# Mutating a minibinder against a bacterial pyridoxamine 5'-phosphate oxidase domain protein

A surface that mixes positive charge with small nonpolar patches poses a chemical problem: a binder must cover the nonpolar groups without stripping water from charges it cannot pair. The site studied here, on a bacterial pyridoxamine 5'-phosphate oxidase N-terminal domain-containing protein, was such a surface. All structures and outcomes are model predictions, and experiments might show something different.

Target sequence: MLSSEVLDYVSRSVLCWLATVDETGQPNVSPKEIFTAFDSQHIVVANLASPTSARNIEVNPRVCISFVDIFVQKGFKVIGAARNIRRSDADFSKWSAPLEAMAGAKFPIRSVFVIQAVSVEPIIAPSYRFYAAETTEKSQVASAMQTYGVQRSGDV

Starting 91-residue minibinder: SSDEVNIKFSEKALDKFDKLMDSGALDDYDAQQFYEKLTQASKILKKNKGPDDVLVLSAEFVKDSGGKKYFIFYLKDLKSDKLYKEREKVR

Co-folded model of the target and the binder:
């Protein structure tokens, strides 16, 4: 069950991080750029050129996908079961439709990773808990901007 | 971009791309370079008075005897039907 707060972090994440495992349990984690919530129970991820993720999902459906705002330093991870839905599958157009609007017409979506949510856990930077009196989203954004050497457009 | 080549894929090329990706011959870094190198090859062709619109007919991934890796793209100019074979080094 993907709450409105989880959906907010999905929509504002530039990258999500998908963890998969092979048949021996060897983990892989890789970033994904084109993804969205399909409904309250499913996340869909476009596979353009992710052979390791695709191969792992074919042999082990257990995945974890995370959505983190790197400035706020909060987010969610979704523990789920994934299927690799290929263009030859009857339901491909159903699952790929919201992703095709995001991807445009540049390159074909090879397959869709359809992730059914099993559980959702918050991701919270430890400073929110260890230094609760001092840590706010505003202070974490300011700290992250300093670390990355950026500022808002128009700041003098 | 105004200088970009419009790249289309035939059904046969999509099937070959799927087989290439499923084969285990490519790690993720190699696979991620596929679109980059295809775009690069297409831009080089356009610079040499080549096509604005290409159809990808096929692609291969090759390791030579020295361990160097290449994509080979088989392309057709949609205007003239001229055929191209373009080789791009993979890092």
């Amino acid at each position: 069950m993907l709450s409105s707060e989880v959906l907010d972090y999905v929509s504002r994440s530039v990258l999500c991080w998908l963890a998969t495992v092979d048949e021996t349990g060897q983990p892989n984690v890789s970033p994904k750029e084109i993804f969205t919530a399909f409904d309250s129970q499913h996340i869909v991820v476009a596979n353009l050129a992710s052979p390791t993720s695709a191969r792992n999902i074919e042999v082990n459906p257990r995945v974890c996908i995370s959505f983190v705002d790197i400035f706020v330093q909060k987010g969610f991870k979704v523990i789920g079961a994934a299927r690799n839905i290929r263009r030859s599958d009857a339901d491909f157009s159903k699952w790929s439709a919201p992703l095709e609007a995001m991807a445009g017409a540049k390159f074909p979506i090879r397959s869709v990773f359809v992730i059914q949510a099993v559980s959702v856990e918050p991701i919270i930077a430890p400073s929110y808990r260890f230094y609760a009196a001092e840590t706010t989203e505003k202070s974490q954004v300011a700290s992250a901007m300093q670390t990355y050497g950026v500022q808002r457009s128009g700041d003098v | 971009s105004s200088d970009e080549v419009n790249i289309k894929f035939s059904e046969k090329a999509l099937d070959k791309f799927d087989k290439l990706m499923d084969s285990g011959a490519l790690d993720d870094y190699d696979a991620q370079q596929f679109y980059e190198k295809l775009t690069q090859a297409s831009k080089i062709l356009k610079k040499n008075k080549g096509p604005d619109d290409v159809l990808v007919l096929s692609a291969e991934f090759v390791k030579d005897s020295g361990g160097k890796k290449y994509f080979i793209f088989y392309l057709k100019d949609l205007k003239s039907d001229k055929l191209y074979k373009e080789r791009e080094k993979v890092r």

On the target, Arg55, Arg86, Arg87, Lys106 and Arg110 bordered nonpolar loop residues, including Leu48, Ala49, Phe107 and Pro108. The starting binder met them with Phe9 of strand 1; Leu14, Phe17, Asp18, Met21 and Asp22 of helix 1; and Asp28, Ala31 and Tyr35 of helix 2. Every mutation was made in the binder, and each trial was built on and compared with the running best.

## The two helices and strand 1

Trial 1 considered Asp18→Lys/Tyr35→Arg, which was predicted to worsen binding greatly. Asp18 had formed salt bridges with target Arg87 and Arg110, while Tyr35 had covered target Leu48, Phe107 and Pro108. The variant could not be placed reliably on the target. Added positive charge near arginines and the loss of an aromatic cover were both plausible causes, and the starting design was kept.

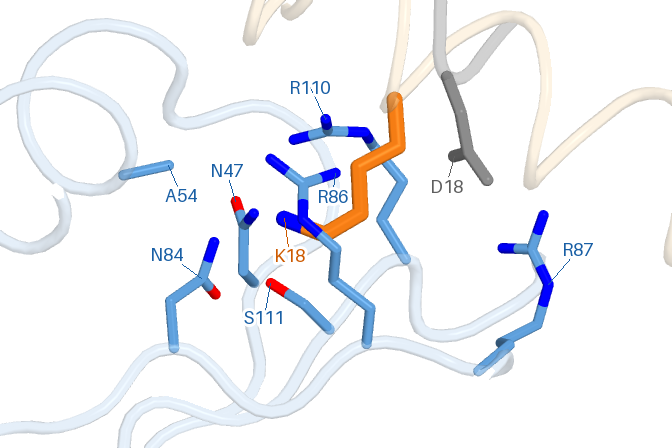
Asp18→Lys near target Arg86, Arg87 and Arg110, overlaid on the earlier pose, with the old side chain gray, the new one orange and target residues blue. The close-ups each come from a single predicted structure, whose polar contacts are dashed; only those that persist from model to model count as bonds in the text.

With Phe9→Tyr/Asp22→Tyr, in trial 2, the binder was predicted to bind more tightly. Tyr9 kept the contact Phe9 had made with target Pro108, and also touched Lys106 and hydrogen-bonded to its backbone. Tyr22 gave up the salt bridges of Asp22 to target Arg86 and Arg110, instead lying against Ala54 and Arg86 and hydrogen-bonding to Asn84. Nearby, binder Leu14 shifted from target Arg87 to Arg110, Phe17 reached Ala49, and Met21 gained a backbone hydrogen bond with Arg55. Tyrosine's combination of a flat ring and a hydroxyl may have suited these partly polar patches, although neither mutation was tested alone. The pair became the running best.

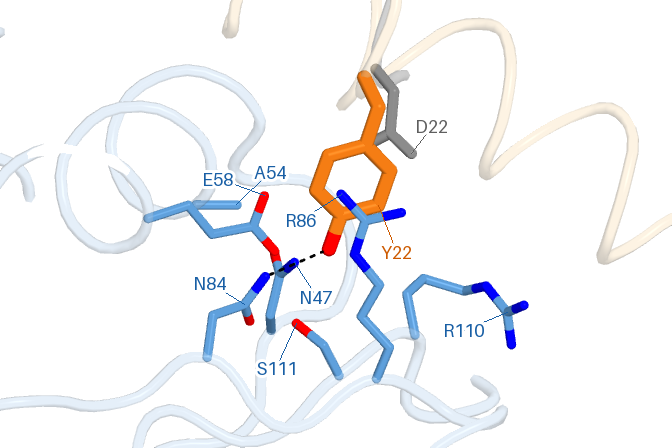
Asp22→Tyr with target Ala54, Asn84, Arg86 and Arg110.

For trial 3, Tyr9→Glu/Tyr22→Ala, the computed effect on binding was strongly unfavorable. No dependable pose emerged, and the variant was dropped. It lacked both rings, which had rested on target Pro108 and Arg86, so lost packing was a likely explanation.

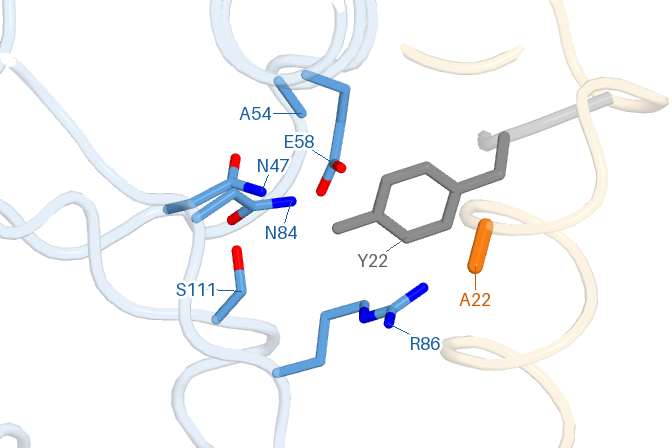
Tyr22→Ala with target Ala54, Asn84 and Arg86.

The outcome of Leu14→Trp/Phe17→His/Asp28→Lys/Ala31→Val, in trial 4, was a large predicted loss of binding. Leu14 and Phe17 had flanked target Arg110, Asp28 had hydrogen-bonded to Thr52, and Ala31 had sat against Ala49 and Pro51. The model found no convincing complex, and the mutations were discarded. Crowding at binder positions 14 and 31 could have contributed, as could removing the hydrogen-bond acceptor at 28.

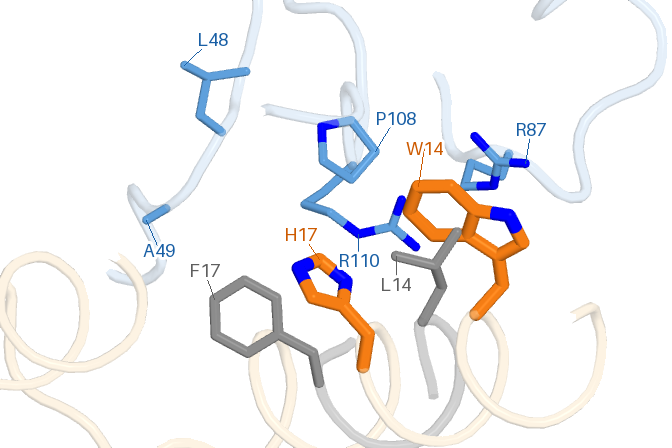
Leu14→Trp and Phe17→His, overlaid on the earlier pose, near target Ala49, Pro108 and Arg110.

## Helix 1 and the supporting strands

Trial 5 examined Glu11→Gln/Leu14→Val, which was expected to weaken binding sharply. Glu11, in helix 1, had paired with target Arg87, and Leu14 had packed against Pro108 and Arg110. The variant's pose was uncertain and it was not retained. Glutamine cannot form a salt bridge, and valine is shorter than leucine and less suited to a helix, so either mutation might have been responsible.

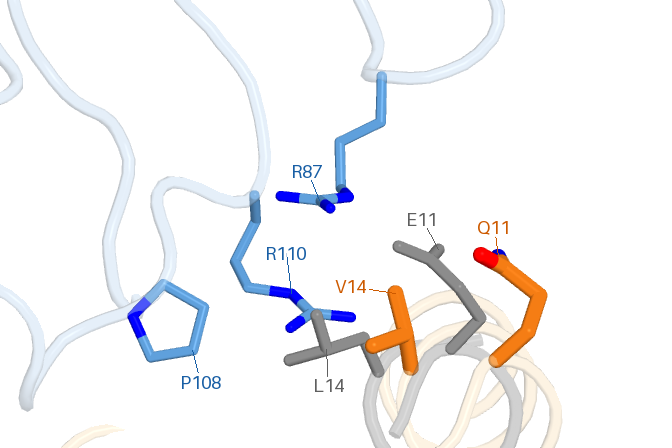
Leu14→Val and Glu11→Gln with target Arg87, Pro108 and Arg110.

Carrying Ile72→Thr/Arg87→Lys, the binder of trial 6 was modelled as binding more tightly. These binder positions, in strands 3 and 4, made no persistent contact with the target before or after mutation. The only interface difference was the loss of the hydrogen bond from binder Tyr9 to the target Lys106 backbone, so the contacts did not explain the gain. Both mutations were carried forward.

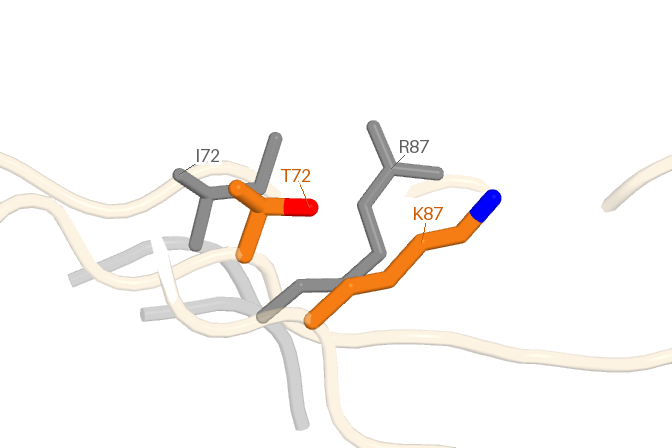
The binder's Ile72→Thr and Arg87→Lys, with no target residue close enough to be drawn.

In trial 7, Tyr9→Trp/Glu11→Asp/Phe17→Ile/Tyr22→Arg had a highly unfavorable predicted effect. Trp9 stayed on target Pro108 and hydrogen-bonded to the Lys106 backbone. However, the shorter Asp11 no longer paired with target Arg87, Ile17 lost the ring's contacts with Ala49 and Arg110, and Arg22 brought a positive charge close to Arg86. Binder Met21 also left target Ala49 and Pro51, and Leu14 moved from Arg110 to Arg87. Repulsion and thinner packing probably outweighed the added hydrogen bond, and the running best stood.

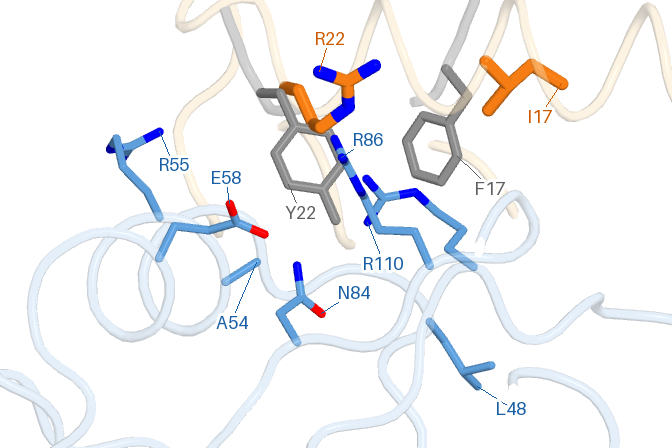
Tyr22→Arg and Phe17→Ile with target Ala54, Asn84, Arg86 and Arg110.

The result of Phe17→Ala/Tyr22→Phe/Leu26→Ile/Gln32→Asn, in trial 8, was a steep fall in computed binding. Leu26, in the loop between the helices, and Gln32, in helix 2, had only grazed the target. The likelier costs were the ring at position 17 and the Tyr22 hydroxyl, the presumed partner of target Asn84. With no reliable pose this remained an inference, and none of the mutations was kept.

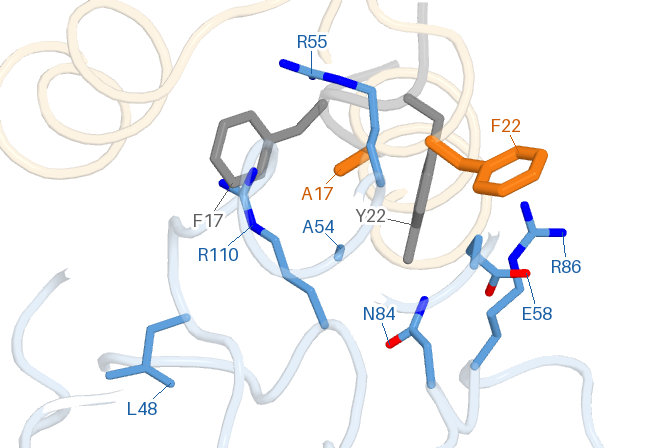
Tyr22→Phe and Phe17→Ala with target Leu48, Asn84, Arg86 and Arg110.

## The rim of the interface

Trial 9 tested Glu11→Lys/Asp27→Glu, which was predicted to impair binding severely. Lys11 lost the salt bridge to target Arg87 and found no other steady partner. Glu27, in the loop, stayed peripheral, brushing target Arg55 as well as Pro51. Binder Asp28 gained packing against target Thr52, but Met21 lost Ala49 and Tyr22 lost Ala54. The charge reversal was the more obvious suspect, and the variant was set aside.

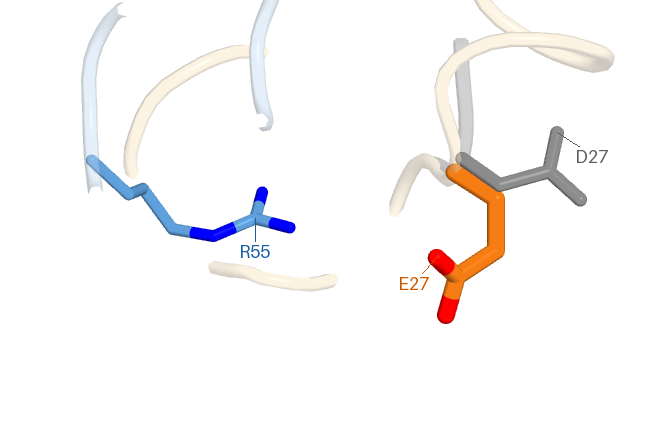
Asp27→Glu with target Arg55.

With Glu4→Leu/Asp18→Glu, in trial 10, the binder was expected to bind far more loosely. Glu4, near the N-terminus, had formed a salt bridge with target Lys106, and Asp18 one with Arg110. Leucine removed the first charge, while glutamate kept the second on a longer arm that may have fitted less well. The complex was too uncertain to distinguish these effects, and the running best was unchanged.

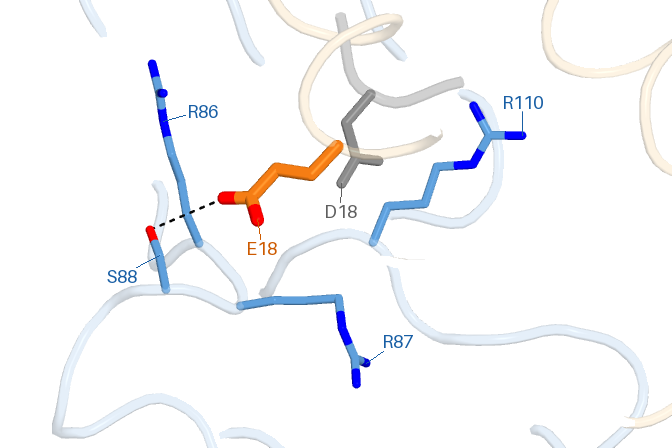
Asp18→Glu with target Arg86, Arg87 and Arg110.

For trial 11, Thr39→Asp/Val62→Ile/Ser80→Thr/Lys82→Glu, the computed effect on binding was favorable. Thr39, in helix 2, had made only slight contact with target Lys106, whereas Asp39 formed a salt bridge with it. Binder Tyr9 also regained its hydrogen bond to that lysine's backbone. The other mutated positions, in strands 2 and 4 and a loop, had no lasting target contact in either form. The new charge pair was the most direct explanation, although it was not isolated, and all four mutations entered the running best.

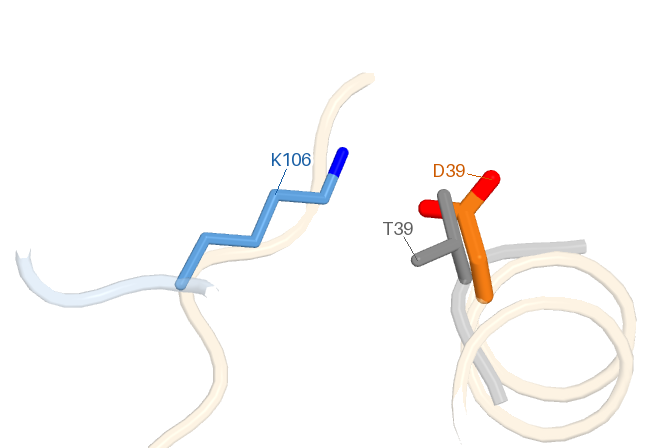
Thr39→Asp with target Lys106.

The outcome of Met21→Glu/Leu26→Asp, in trial 12, was a major loss of predicted binding. Met21 had nestled among target Ala49, Pro51 and Arg110, with Leu26 at the margin near Pro51 and Arg55. No credible pose was obtained, and the pair was rejected. Although acids might seem to complement these arginines, a carboxylate at position 21 would probably have been costly to bury against alanine and proline.

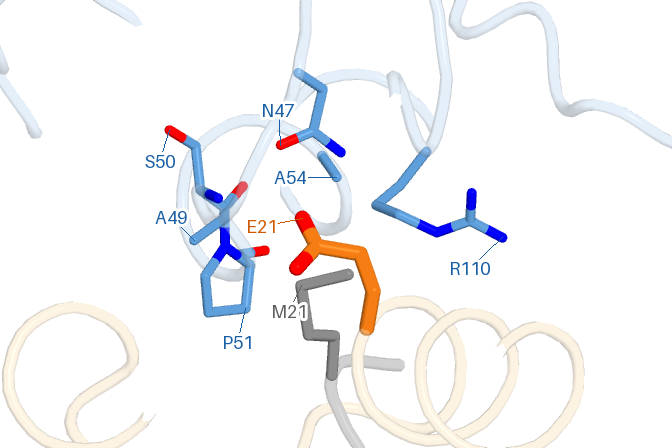
Met21→Glu, overlaid on the earlier pose, near target Ala49, Pro51 and Arg110.

## The face opposite target Pro108 and Arg110

Trial 13 considered Tyr9→Gln/Glu11→Asp/Phe17→Leu/Gly24→Ala, which was modelled as binding much worse. It removed the rings that had met target Pro108, Ala49 and Arg110, shortened the acid facing Arg87, and altered a loop glycine at the fringe near Arg55. The variant had no well-defined pose and was dropped. Reduced packing and reach were possible causes, as in trial 7.

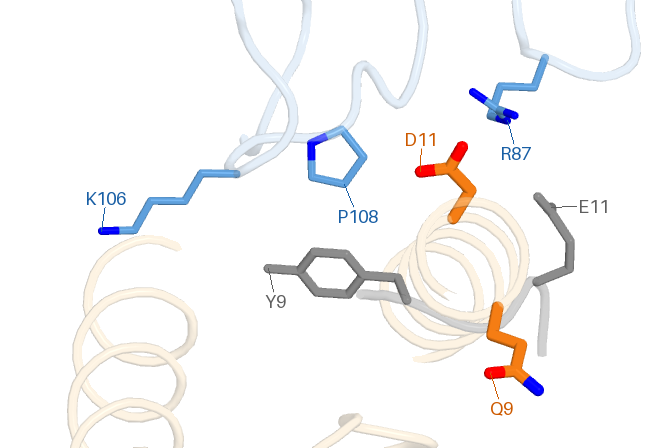
Tyr9→Gln and Glu11→Asp, overlaid on the earlier pose, near target Arg87, Lys106 and Pro108.

With Leu14→Glu/Tyr22→Leu, in trial 14, predicted binding was much looser. Glu14 exchanged packing on target Pro108 and Arg110 for salt bridges with Arg87 and Arg110. Leu22 still touched target Ala54 and Arg86 but could not hydrogen-bond to Asn84. Binder Leu26 and Tyr35 gained hydrogen bonds with target Arg55 and Arg110, respectively, while Tyr9 lost its bond to Lys106, Glu11 its pairing with Arg87, and Phe17 its contact with Ala49. The new polar contacts apparently did not repay these losses, and the variant was not adopted.

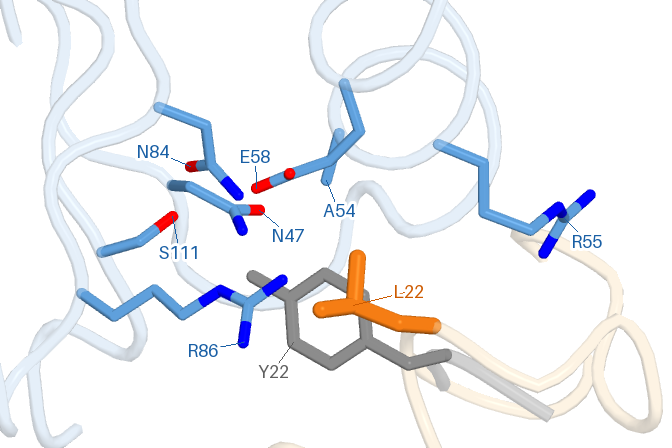
Tyr22→Leu with target Ala54, Asn84 and Arg86.

In trial 15, Glu4→Pro/Leu14→Tyr/Asp18→Lys/Leu26→Phe was computed to be very unfavorable for binding. Glu4 and Leu26 were marginal contacts in the running best, whereas Leu14 and Asp18 both engaged target Arg110. A bulkier ring and a reversed charge there could each have disrupted the fit. The model gave no trustworthy pose, and the mutations were discarded.

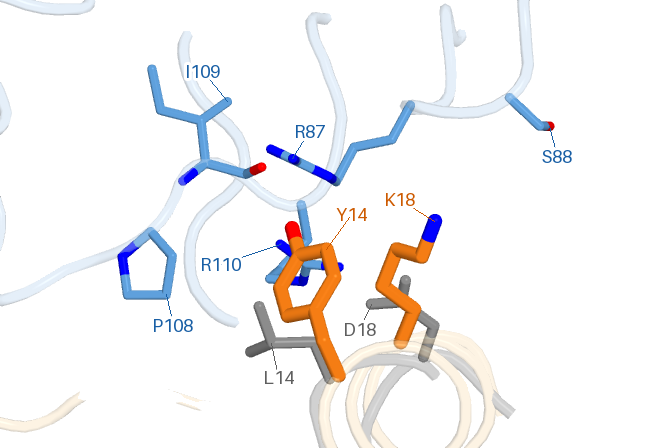
Leu14→Tyr and Asp18→Lys, overlaid on the earlier pose, near target Arg87, Pro108 and Arg110.

The result of Leu14→Trp/Asp18→Glu/Tyr22→Ser/Asp39→Glu, in trial 16, was a large drop in expected binding. The acids that had paired with target Arg110 and Lys106 were lengthened, the residue on Pro108 was enlarged, and the ring on Arg86 was removed. Charge was conserved, which suggested a problem of shape, but the pose was unresolved. The running best was retained.

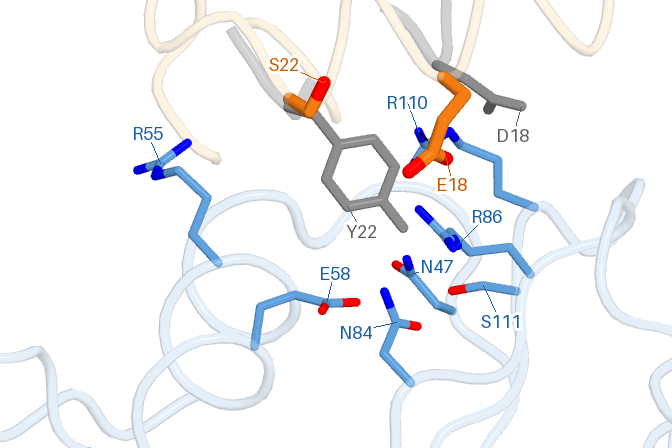
Tyr22→Ser and Asp18→Glu with target Asn84, Arg86 and Arg110.

Trial 17 examined Leu14→Met/Asp18→Gln/Tyr22→Arg/Asp39→Glu, which was predicted to worsen binding greatly. Positions 14 and 39 kept their chemical character, but Gln18 could not replace the salt bridge to target Arg110, and Arg22 again put a cation at the position facing Arg86. Poorer charge matching was a reasonable inference, though no secure pose was available to support it. This variant was also dropped.

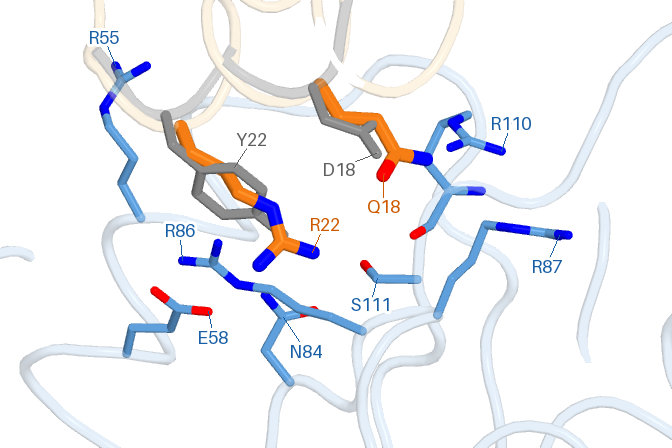
Tyr22→Arg and Asp18→Gln, overlaid on the earlier pose, near target Asn84, Arg86 and Arg110.

## The complete interface

The best design overall came from trial 11 and combined Phe9→Tyr/Asp22→Tyr/Thr39→Asp/Val62→Ile/Ile72→Thr/Ser80→Thr/Lys82→Glu/Arg87→Lys. It was predicted to bind far better than the starting design, with a confidently modelled interface.

Final sequence: SSDEVNIKYSEKALDKFDKLMYSGALDDYDAQQFYEKLDQASKILKKNKGPDDVLVLSAEFIKDSGGKKYFTFYLKDLKTDELYKEKEKVR

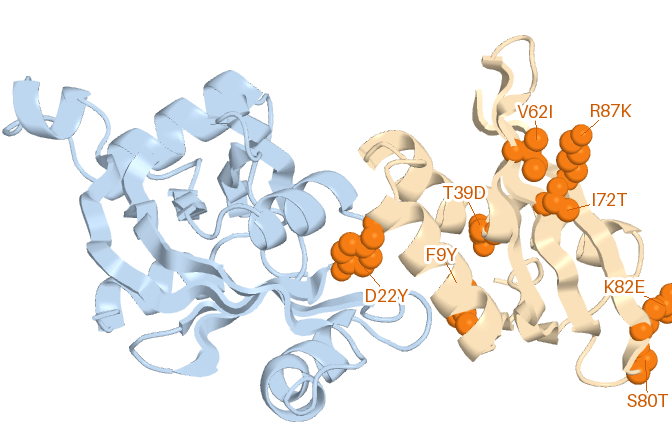
The whole final complex, with the target pale blue, the binder pale orange and side chains that differ from the start as orange spheres.

The predictions favored a nonpolar center on the binder. Leu14, Phe17 and Met21 packed around target Arg110 and reached Pro108, Ala49 and Pro51. A small Ala31 sat against target Ala49 and Pro51, while Tyr35 covered Leu48, Ala49, Phe107 and Pro108. Tyrosines at binder positions 9 and 22 added both packing and hydrogen bonds, near target Pro108 and Lys106 on one side and Arg86 and Asn84 on the other.

Around this center, the predictions favored well-placed acids: binder Glu11 facing target Arg87, Asp18 facing Arg110, Asp39 facing Lys106, and Asp28 hydrogen-bonding to Thr52. They disfavored variants that put positive charge near the arginines, charged or resized the nonpolar residues, removed the aromatic rings, or changed the length of the acids at 11, 18 and 39. Because every trial combined mutations, these preferences were inferred from patterns rather than established for any single position.